The antibody Fv covers a mostly helical surface of an IstB-like ATP-binding domain-containing protein from Actinomycetes, where charged side chains mingle with small nonpolar patches. Structures and binding outcomes here are all computer predictions, with nothing measured.

Target sequence: MNPTSNALRASLKALRLPGMLETLDARLVQAHGGQLGHLDFLQVLCQDEITRRETVAFQRRLQRAKFEQQVTLVALFTS

Starting Fv, the first baseline: VH: QVQLQESGAEVMKPGASVKISCKATGYTFTAYTMEWMKQRPGGGLEYIGEILPGYGDTYYNEKFKGKATFTADTSSNTAYMQLSSLTSEDSAVYYCARGPTGGDYWGQGTTLTVSS VL: DIELTQSPATLSVTPGDSVSLSCRASQSVDDELHWYQQKSHEPPRLLIKYALILESGIPSRFSGSGSGTDFTLSINSVETEDFGMYFCGQSGGPTETFGGGTKLEIK

The two are predicted to dock like this:
Amino acid sequence: MNPTSNALRASLKALRLPGMLETLDARLVQAHGGQLGHLDFLQVLCQDEITRRETVAFQRRLQRAKFEQQVTLVALFTS
Amino acid sequence: QVQLQESGAEVMKPGASVKISCKATGYTFTAYTMEWMKQRPGGGLEYIGEILPGYGDTYYNEKFKGKATFTADTSSNTAYMQLSSLTSEDSAVYYCARGPTGGDYWGQGTTLTVSS
Amino acid sequence: DIELTQSPATLSVTPGDSVSLSCRASQSVDDELHWYQQKSHEPPRLLIKYALILESGIPSRFSGSGSGTDFTLSINSVETEDFGMYFCGQSGGPTETFGGGTKLEIK
């Protein structure tokens, strides 16, 4: 029924933007409620993807830090 | 408290059609896609496709084009999947799941048995 | 379609053991790899999304690692309620696909 919506979702998937895809429908609900203009809608979608990427990156850094702490403790106790 | 309640088990003859329902509660129905999955005996999971309930937009795995048809009724918060021209290969458990990007909540499953 | 290969097919362990389950993708899915648990006669349950992010309500003994094509689900100190099937699923390609599963069973 809505070819623009299908094309948009296909584009988000092709560009590997799952954070935008995950929230797209919820953000559309906000926009239909009159709470978001076009620029705000786009900005919020972009921020959703940025937030997803930062969350994953933070989890990777945390796992790396725990590994390095474990390696350091082993080195200290195996002199 | 997100819940997805599927319709009951079905026993069907080859060549028939069946319509499975998935009633959503505990969240804004139009804010998420609804995905459909097939699980055959032996445990393998297959993604059939998904629907965006508010707009009615659908995406189908190529393997299921012509087999599955998705609809949704936003007044009853219910998604539907119709399976046509049933064969014994359609015998499986069918799940609805709240998408996108896979399912964070899944229905209890609908067992479909196709036998003559 | 992006094919997911899980190994091993079956893992037999004693409660208290720590285990790792492997999922390999035929092409990169970046971080769009998700892990599910399925117990007998139940629907799948999401454990970890985007390779690393533990879902709310999932015990901290579960963790995920990897990116691109090689992914691992780790369970530190398996408990009796952890036995069942584990699937990986990807959303990086246009069509979602699942691995064949790893059965975690009591030795």
């Amino acid at each position: 029924m809505n070819p623009t919506s299908n094309a948009l979702r296909a584009s988000l998937k092709a560009l590997r933007l799952p954070g935008m895809l995950e929230t797209l429908d919820a953000r559309l609900v906000q926009a239909h409620g009159g709470q978001l203009g076009h620029l705000d809608f786009l900005q919020v979608l972009c921020q959703d993807e940025i937030t997803r990427r930062e969350t994953v990156a933070f989890q990777r850094r945390l796992q790396r830090a725990k590994f390095e702490q474990q390696v350091t403790l082993v080195a200290l106790f195996t002199s | 408290q997100v819940q997805l309640q599927e319709s009951g088990a079905e026993v069907m003859k080859p060549g028939a059609s069946v319509k499975i329902s998935c009633k959503a509660t505990g969240y804004t129905f139009t804010a998420y896609t609804m995905e459909w999955m097939k699980q055959r005996p032996g445990g393998g999971l297959e993604y059939i496709g998904e629907i965006l309930p508010g707009y009615g937009d659908t995406y189908y795995n190529e393997k299921f084009k012509g087999k599955a048809t998705f609809t949704a009724d936003t007044s009853s918060n219910t998604a539907y999947m119709q399976l046509s021209s049933l064969t014994s290969e359609d015998s499986a458990v069918y799940y609805c799941a709240r998408g996108p990007t896979g399912g964070d909540y899944w229905g209890q499953g609908t067992t479909l048995t196709v036998s003559s | 379609d992006i094919e997911l290969t899980q190994s091993p097919a079956t893992l037999s362990v004693t409660p208290g053991d720590s285990v790792s389950l492997s999922c390999r993708a035929s092409q990169s899915v970046d971080d769009e790899l998700h892990w599910y648990q399925q117990k007998s006669h139940e629907p799948p349950r999401l454990l970890i999304k985007y390779a690393l992010i533990l879902e709310s309500g999932i015990p901290s003994r579960f963790s995920g690692s990897g990116s691109g094509t090689d992914f691992t689900l780790s369970i530190n100190s398996v408990e009796t309620e952890d036995f069942g099937m584990y699937f990986c699923g990807q959303s990086g390609g246009p069509t979602e696909t699942f691995g064949g599963g790893t059965k975690l069973e009591i030795k």

Numbering is sequential along each chain. Binder residues carry VH or VL, and unprefixed residues are the target's.

VH P100->G replaces a CDR-H3 proline that rests against L21 and E22. Predicted binding is reduced, and the model finds no reliable pose. Glycine probably costs both the ring's packing surface and its restraint on the loop.

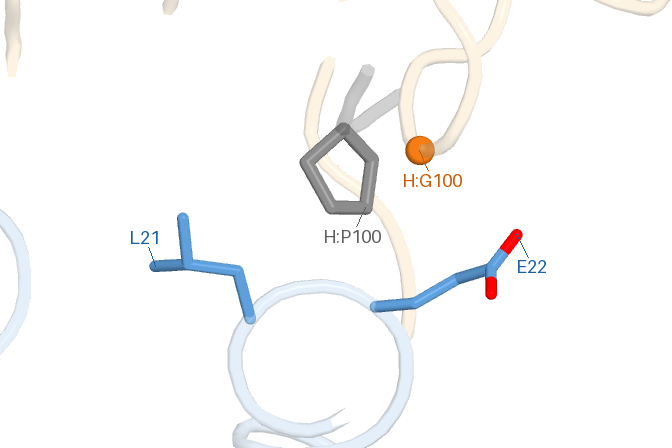
VH P100->G beside L21 and E22, with the old side chain gray, the new one orange and target residues blue. In every panel, a dashed line is a polar contact in that particular model; the text follows the consensus of the predictions, so the two can differ.

VH T33->Y/VL Y50->F changes a CDR-H1 threonine that grazes D25 and a CDR-L2 tyrosine that lies against P18 and R52 while hydrogen bonding to E22. Predicted affinity falls sharply, leaving the pose uncertain. The missing hydroxyl at VL 50, crowding at VH 33, or both could be responsible.

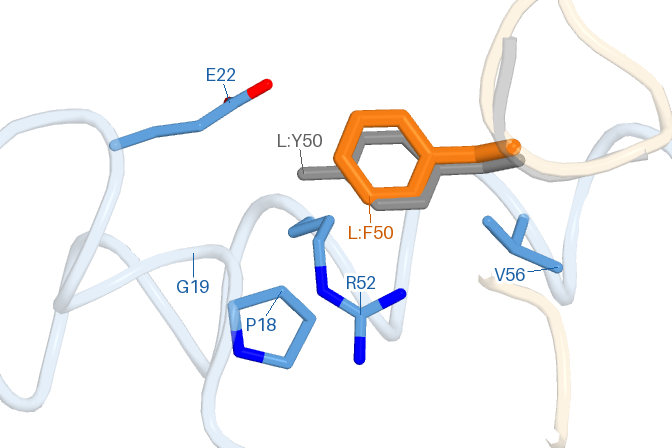
VL Y50->F near P18, E22 and R52, with the variant superposed on the earlier pose.

VL Y50->L/VL G92->R alters the same tyrosine and a CDR-L3 glycine whose backbone hydrogen bonds to R16. The predicted effect is negative, with no dependable placement. Leucine cannot hydrogen bond to E22, and arginine may repel R16, but the two effects are not separated.

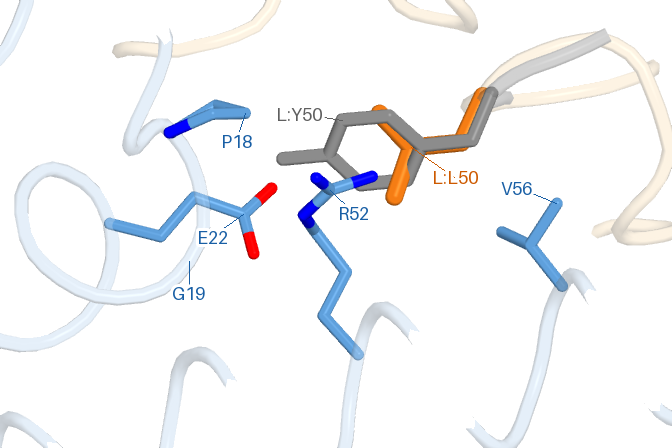
VL Y50->L near P18, E22 and R52, with the variant overlaid on the earlier pose.

In CDR-L1, VL D31->Y/VL E32->D replaces an aspartate salt-bridged to R52 and a glutamate that contacts P18. By the model, this variant is less likely to bind, and its pose is unresolved. Losing the charge pair is a plausible cause, as is the shorter reach at VL 32.

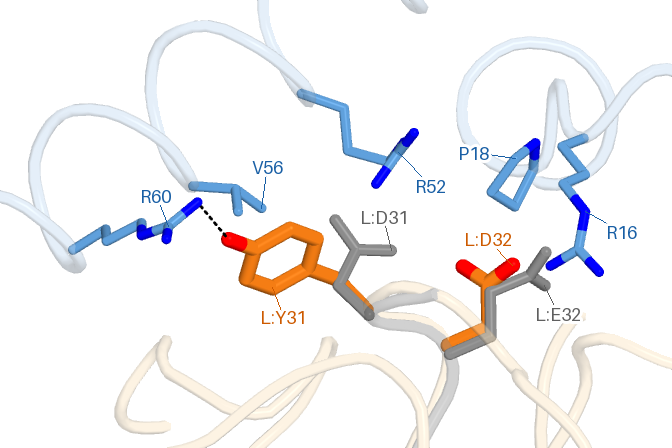
VL D31->Y/VL E32->D with R16, P18 and R52.

VH Y55->I/VL P94->L changes a CDR-H2 tyrosine that touches N2 and hydrogen bonds to H32, plus a CDR-L3 proline that skims K13. Predicted binding is reduced. With no trustworthy pose, contacts cannot show which substitution matters.

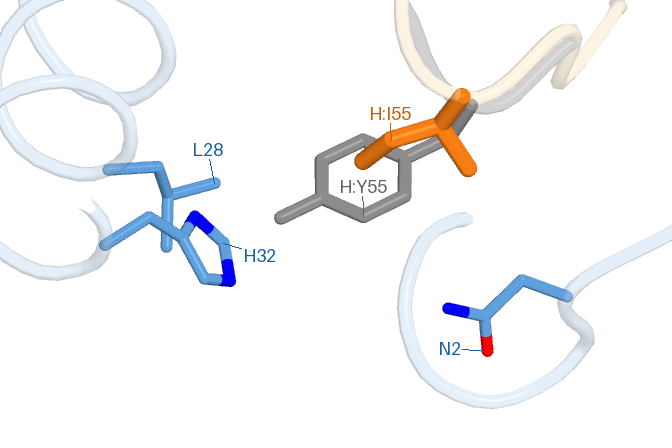
VH Y55->I near N2, L28 and H32.

VH A31->G removes the methyl group from a CDR-H1 alanine lying against A26. Predicted binding is essentially unchanged, so the baseline stays. Glycine only brushes D25 and A26, suggesting that the methyl contributes little.

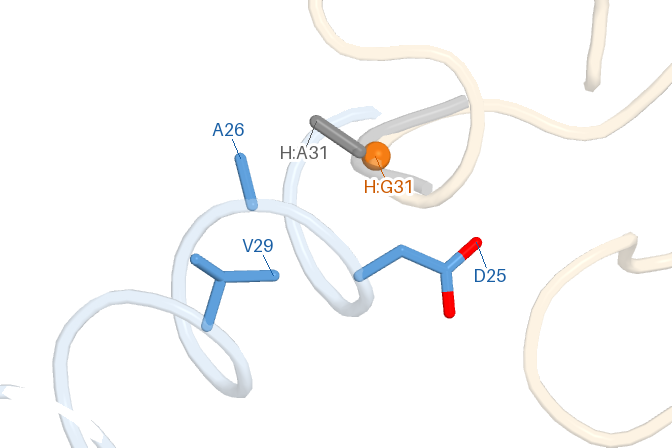
VH A31->G beside D25, A26 and V29.

VH A31->G/VL P94->W repeats that substitution opposite A26 and enlarges the proline near K13. The predicted effect is neutral, and neither is kept. The glycine forms a backbone hydrogen bond with A26, and tryptophan settles against A10 and K13. These gains may be offset elsewhere, since VH P100 loses L21 and VL G92 loses its bond to R16.

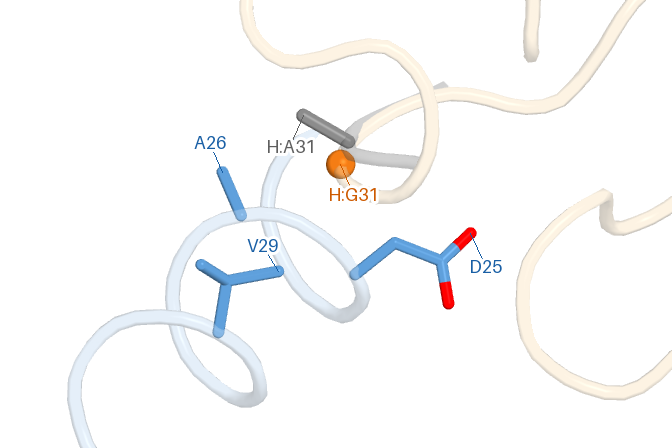
VH A31->G in the paired variant, with D25, A26 and V29.

VL G92->A adds a methyl group where the backbone hydrogen bonds to R16. Predicted binding is improved, and this variant becomes the baseline. Packing against R16 replaces the hydrogen bond. A small nonpolar group probably suits the arginine's hydrocarbon stem, and alanine may also steady the loop.

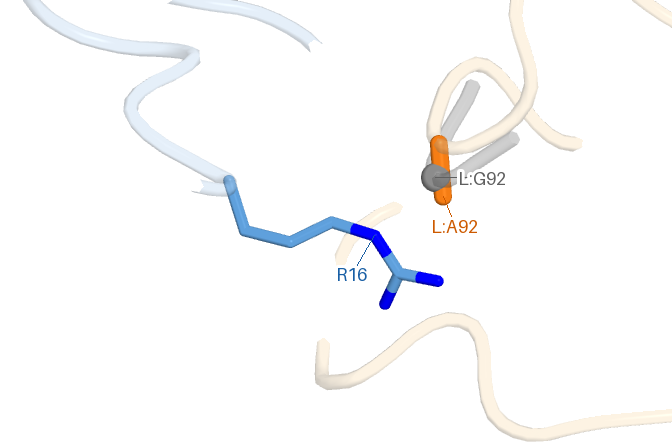
VL G92->A beside R16.

VL Y50->R/VL I53->P changes the tyrosine contacting P18, E22 and R52 and a CDR-L2 isoleucine lying against T55 and V56. Predicted affinity falls. The Fv adopts a different pose in which neither new residue keeps a stable target contact. Arginine may be unwelcome beside R52, and proline may distort the loop.

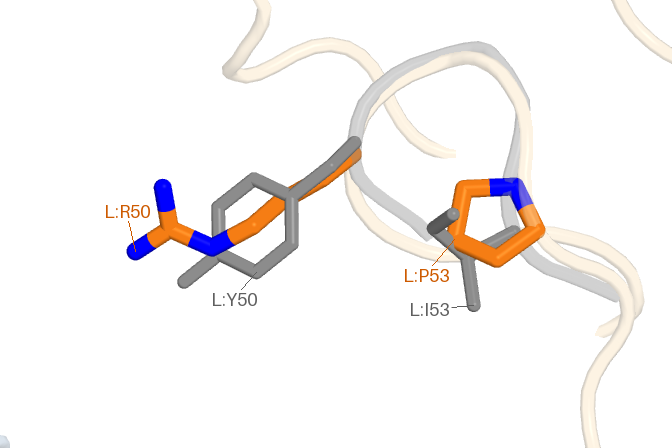
VL Y50->R/VL I53->P, with the earlier binder superposed on the variant's pose and no target residue close enough to draw.

VH L52->E/VL E32->Y replaces a CDR-H2 leucine touching R9 and D25 and the glutamate against P18. The predicted effect is strongly negative, and no convincing pose emerges. The new carboxylate could repel D25, or tyrosine could crowd P18.

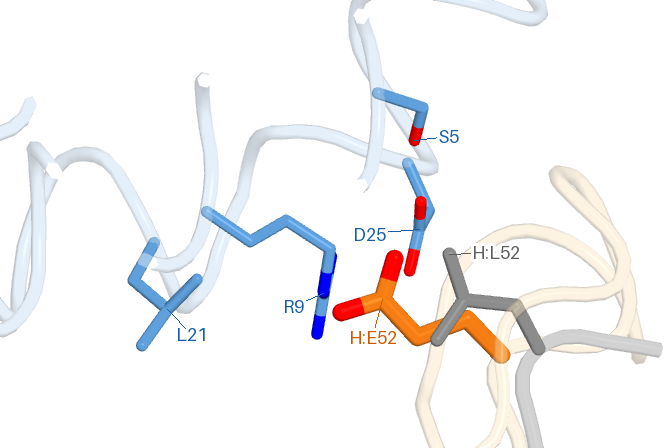
VH L52->E near R9, L21 and D25, with the variant placed on the earlier pose.

Within CDR-L2, VL I53->L/VL E55->Q changes the isoleucine against T55 and V56 and a glutamate with no lasting target contact. The model rates this variant more likely to bind, making it the baseline. Leucine keeps both neighbors and reaches Q59, while glutamine stays off the target. Elsewhere, VH T101 gains packing and a hydrogen bond with E22, and VH A31 loses a backbone bond to A26. Leucine's shape may fit the helix better, or removing a negative charge may ease the approach to E22, but neither is tested alone.

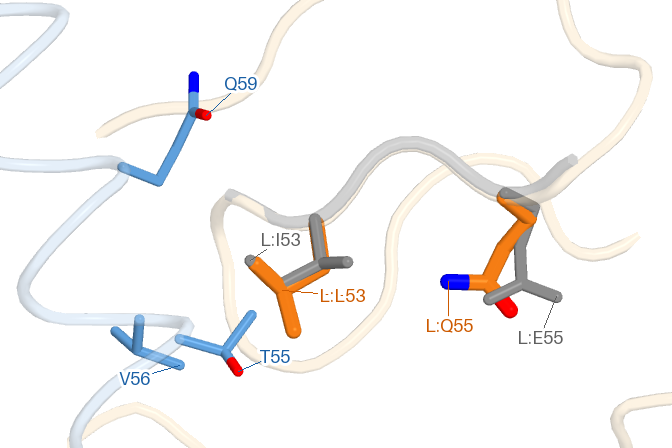
VL I53->L/VL E55->Q with T55, V56 and Q59.

VH Y55->P replaces the tyrosine that, in this baseline, touches N2 and L28. Predicted affinity holds about level, and the baseline is retained. Proline makes no persistent target contact, so the aromatic ring appears dispensable here.

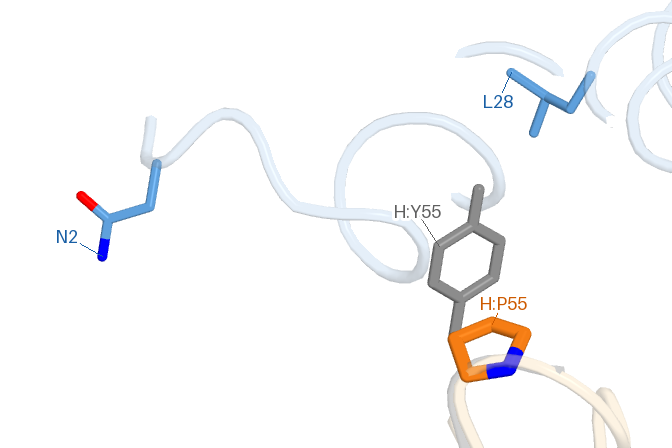
VH Y55->P near N2 and L28.

VH T30->L enlarges a CDR-H1 threonine in light contact with D25 and V29. Predicted binding is greatly reduced. The pose shifts, and leucine finds no stable partner. The position may lack room or need a polar group, though the slight original contacts hardly explain so large a loss.

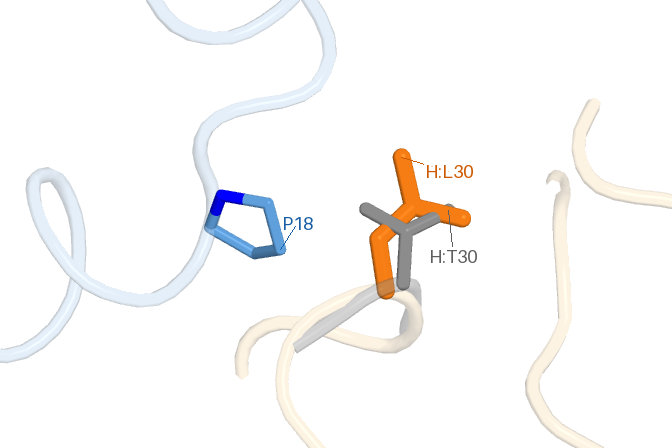
VH T30->L with P18, the earlier binder superposed on the variant's pose.

VH A31->G/VH D57->H changes the alanine against A26 and a CDR-H2 aspartate that hydrogen bonds to S5 and touches N6. Predicted binding stays much the same, and neither carries forward. Glycine grazes D25 and A26, while histidine hydrogen bonds to N6 and leans on R9. VH Y55 picks up H32 as VH L52 loses R9, so the changes look like an even trade.

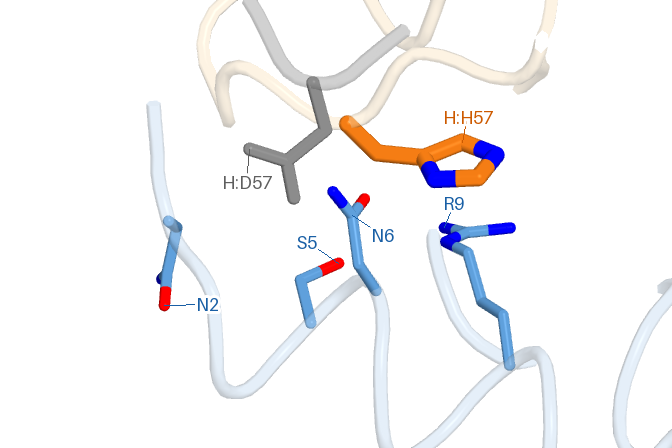
VH D57->H with N2, S5, N6 and R9.

VL L53->I/VL A92->G restores two starting residues, replacing the leucine against T55, V56 and Q59 and the alanine against R16. Predicted affinity falls, so the baseline keeps both. Isoleucine reaches the same three neighbors, glycine regains its backbone bond to R16, and VH T101 loses its packing with E22. The result fits the earlier gain from VL A92, although the leucine may contribute too.

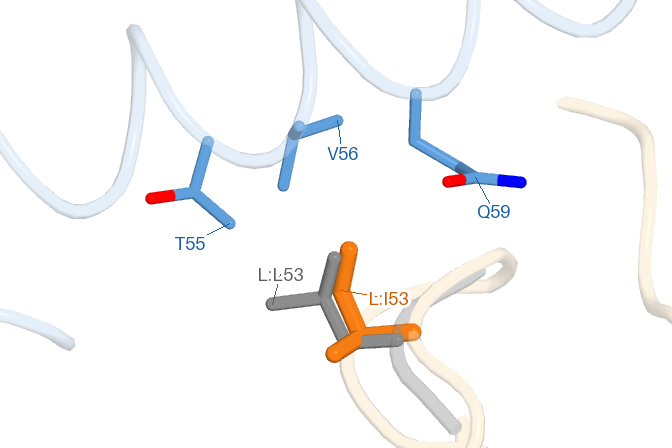
VL L53->I beside T55, V56 and Q59.

VH D57->S shortens and neutralizes the aspartate contacting S5 and N6. The predicted effect is negligible, and the baseline stands. Serine only skims N2, S5 and N6, but VH E50 gains a salt bridge with R9, which may compensate.

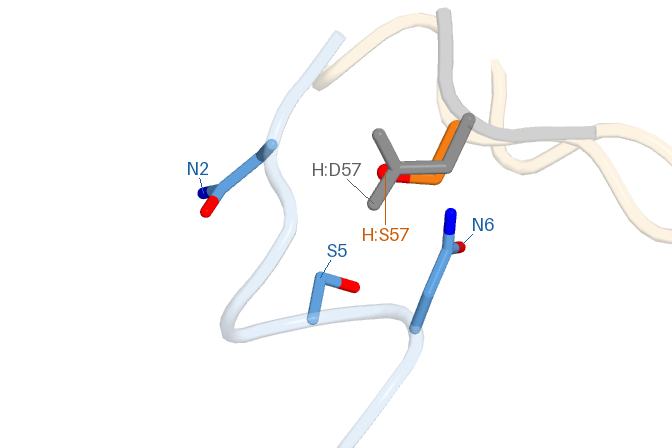
VH D57->S near N2, S5 and N6.

In CDR-H2, VH L52->A/VH G54->L trims the leucine against R9 and D25 and adds a side chain to a glycine with no stable target contact. Predicted binding is greatly improved, and both substitutions enter the baseline. The new leucine lies against L28 and V29, alanine just brushes R9 and D25, and VH D57 gains packing with S5 and R9. Moving bulk from charged neighbors to a hydrophobic patch is a likely explanation, though the credit belongs to the pair.

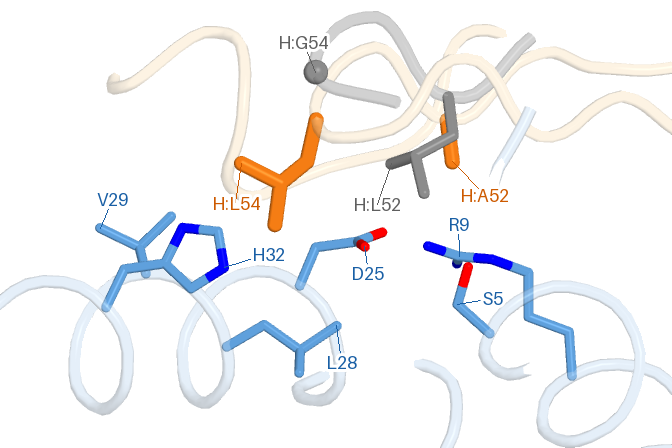
VH L52->A/VH G54->L with R9, D25, L28 and V29.

This design is the best overall, with a confidently modelled interface and predicted binding far above the start. It carries VH L52->A/VH G54->L/VL I53->L/VL E55->Q/VL G92->A.

Final sequence: VH: QVQLQESGAEVMKPGASVKISCKATGYTFTAYTMEWMKQRPGGGLEYIGEIAPLYGDTYYNEKFKGKATFTADTSSNTAYMQLSSLTSEDSAVYYCARGPTGGDYWGQGTTLTVSS VL: DIELTQSPATLSVTPGDSVSLSCRASQSVDDELHWYQQKSHEPPRLLIKYALLLQSGIPSRFSGSGSGTDFTLSINSVETEDFGMYFCGQSAGPTETFGGGTKLEIK

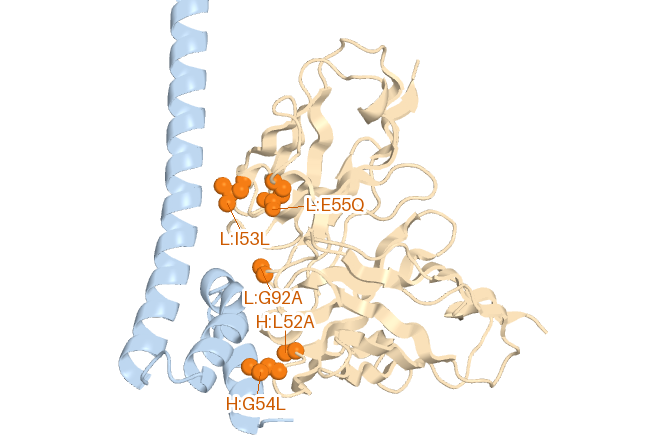
The final complex, with the target pale blue, the binder pale orange and side chains that differ from the start as orange spheres.

Against this target, the predictions favor nonpolar packing alongside well-placed charge pairs. On the heavy chain, that means leucine at VH 54 over L28 and V29, together with a small residue at VH 52, and proline at VH 100 against L21 and E22. On the light chain, they favor alanine at VL 92 against R16, and leucine at VL 53 along T55, V56 and Q59, paired with glutamine at VL 55.

The final model surrounds E22 with VL Y50, VL K49 and VH T101, and pairs VL D30 with R16 and VL D31 with R52. VL L52 lies along Q59, R60 and Q63, while light-chain backbone bonds hold K13, R16, R60 and Q63. Most of these contacts are untested. Every variant replacing VL Y50 lowers predicted binding, though always with a second substitution. VH 31, VH 55 and VH 57 each tolerate some change.

The predictions argue most directly against glycine at VH 100 and leucine at VH 30. Paired variants also suggest avoiding an acid at VH 52 near D25, arginine at VL 92 near R16, proline at VL 53, and tyrosine at VH 33, VL 31 or VL 32.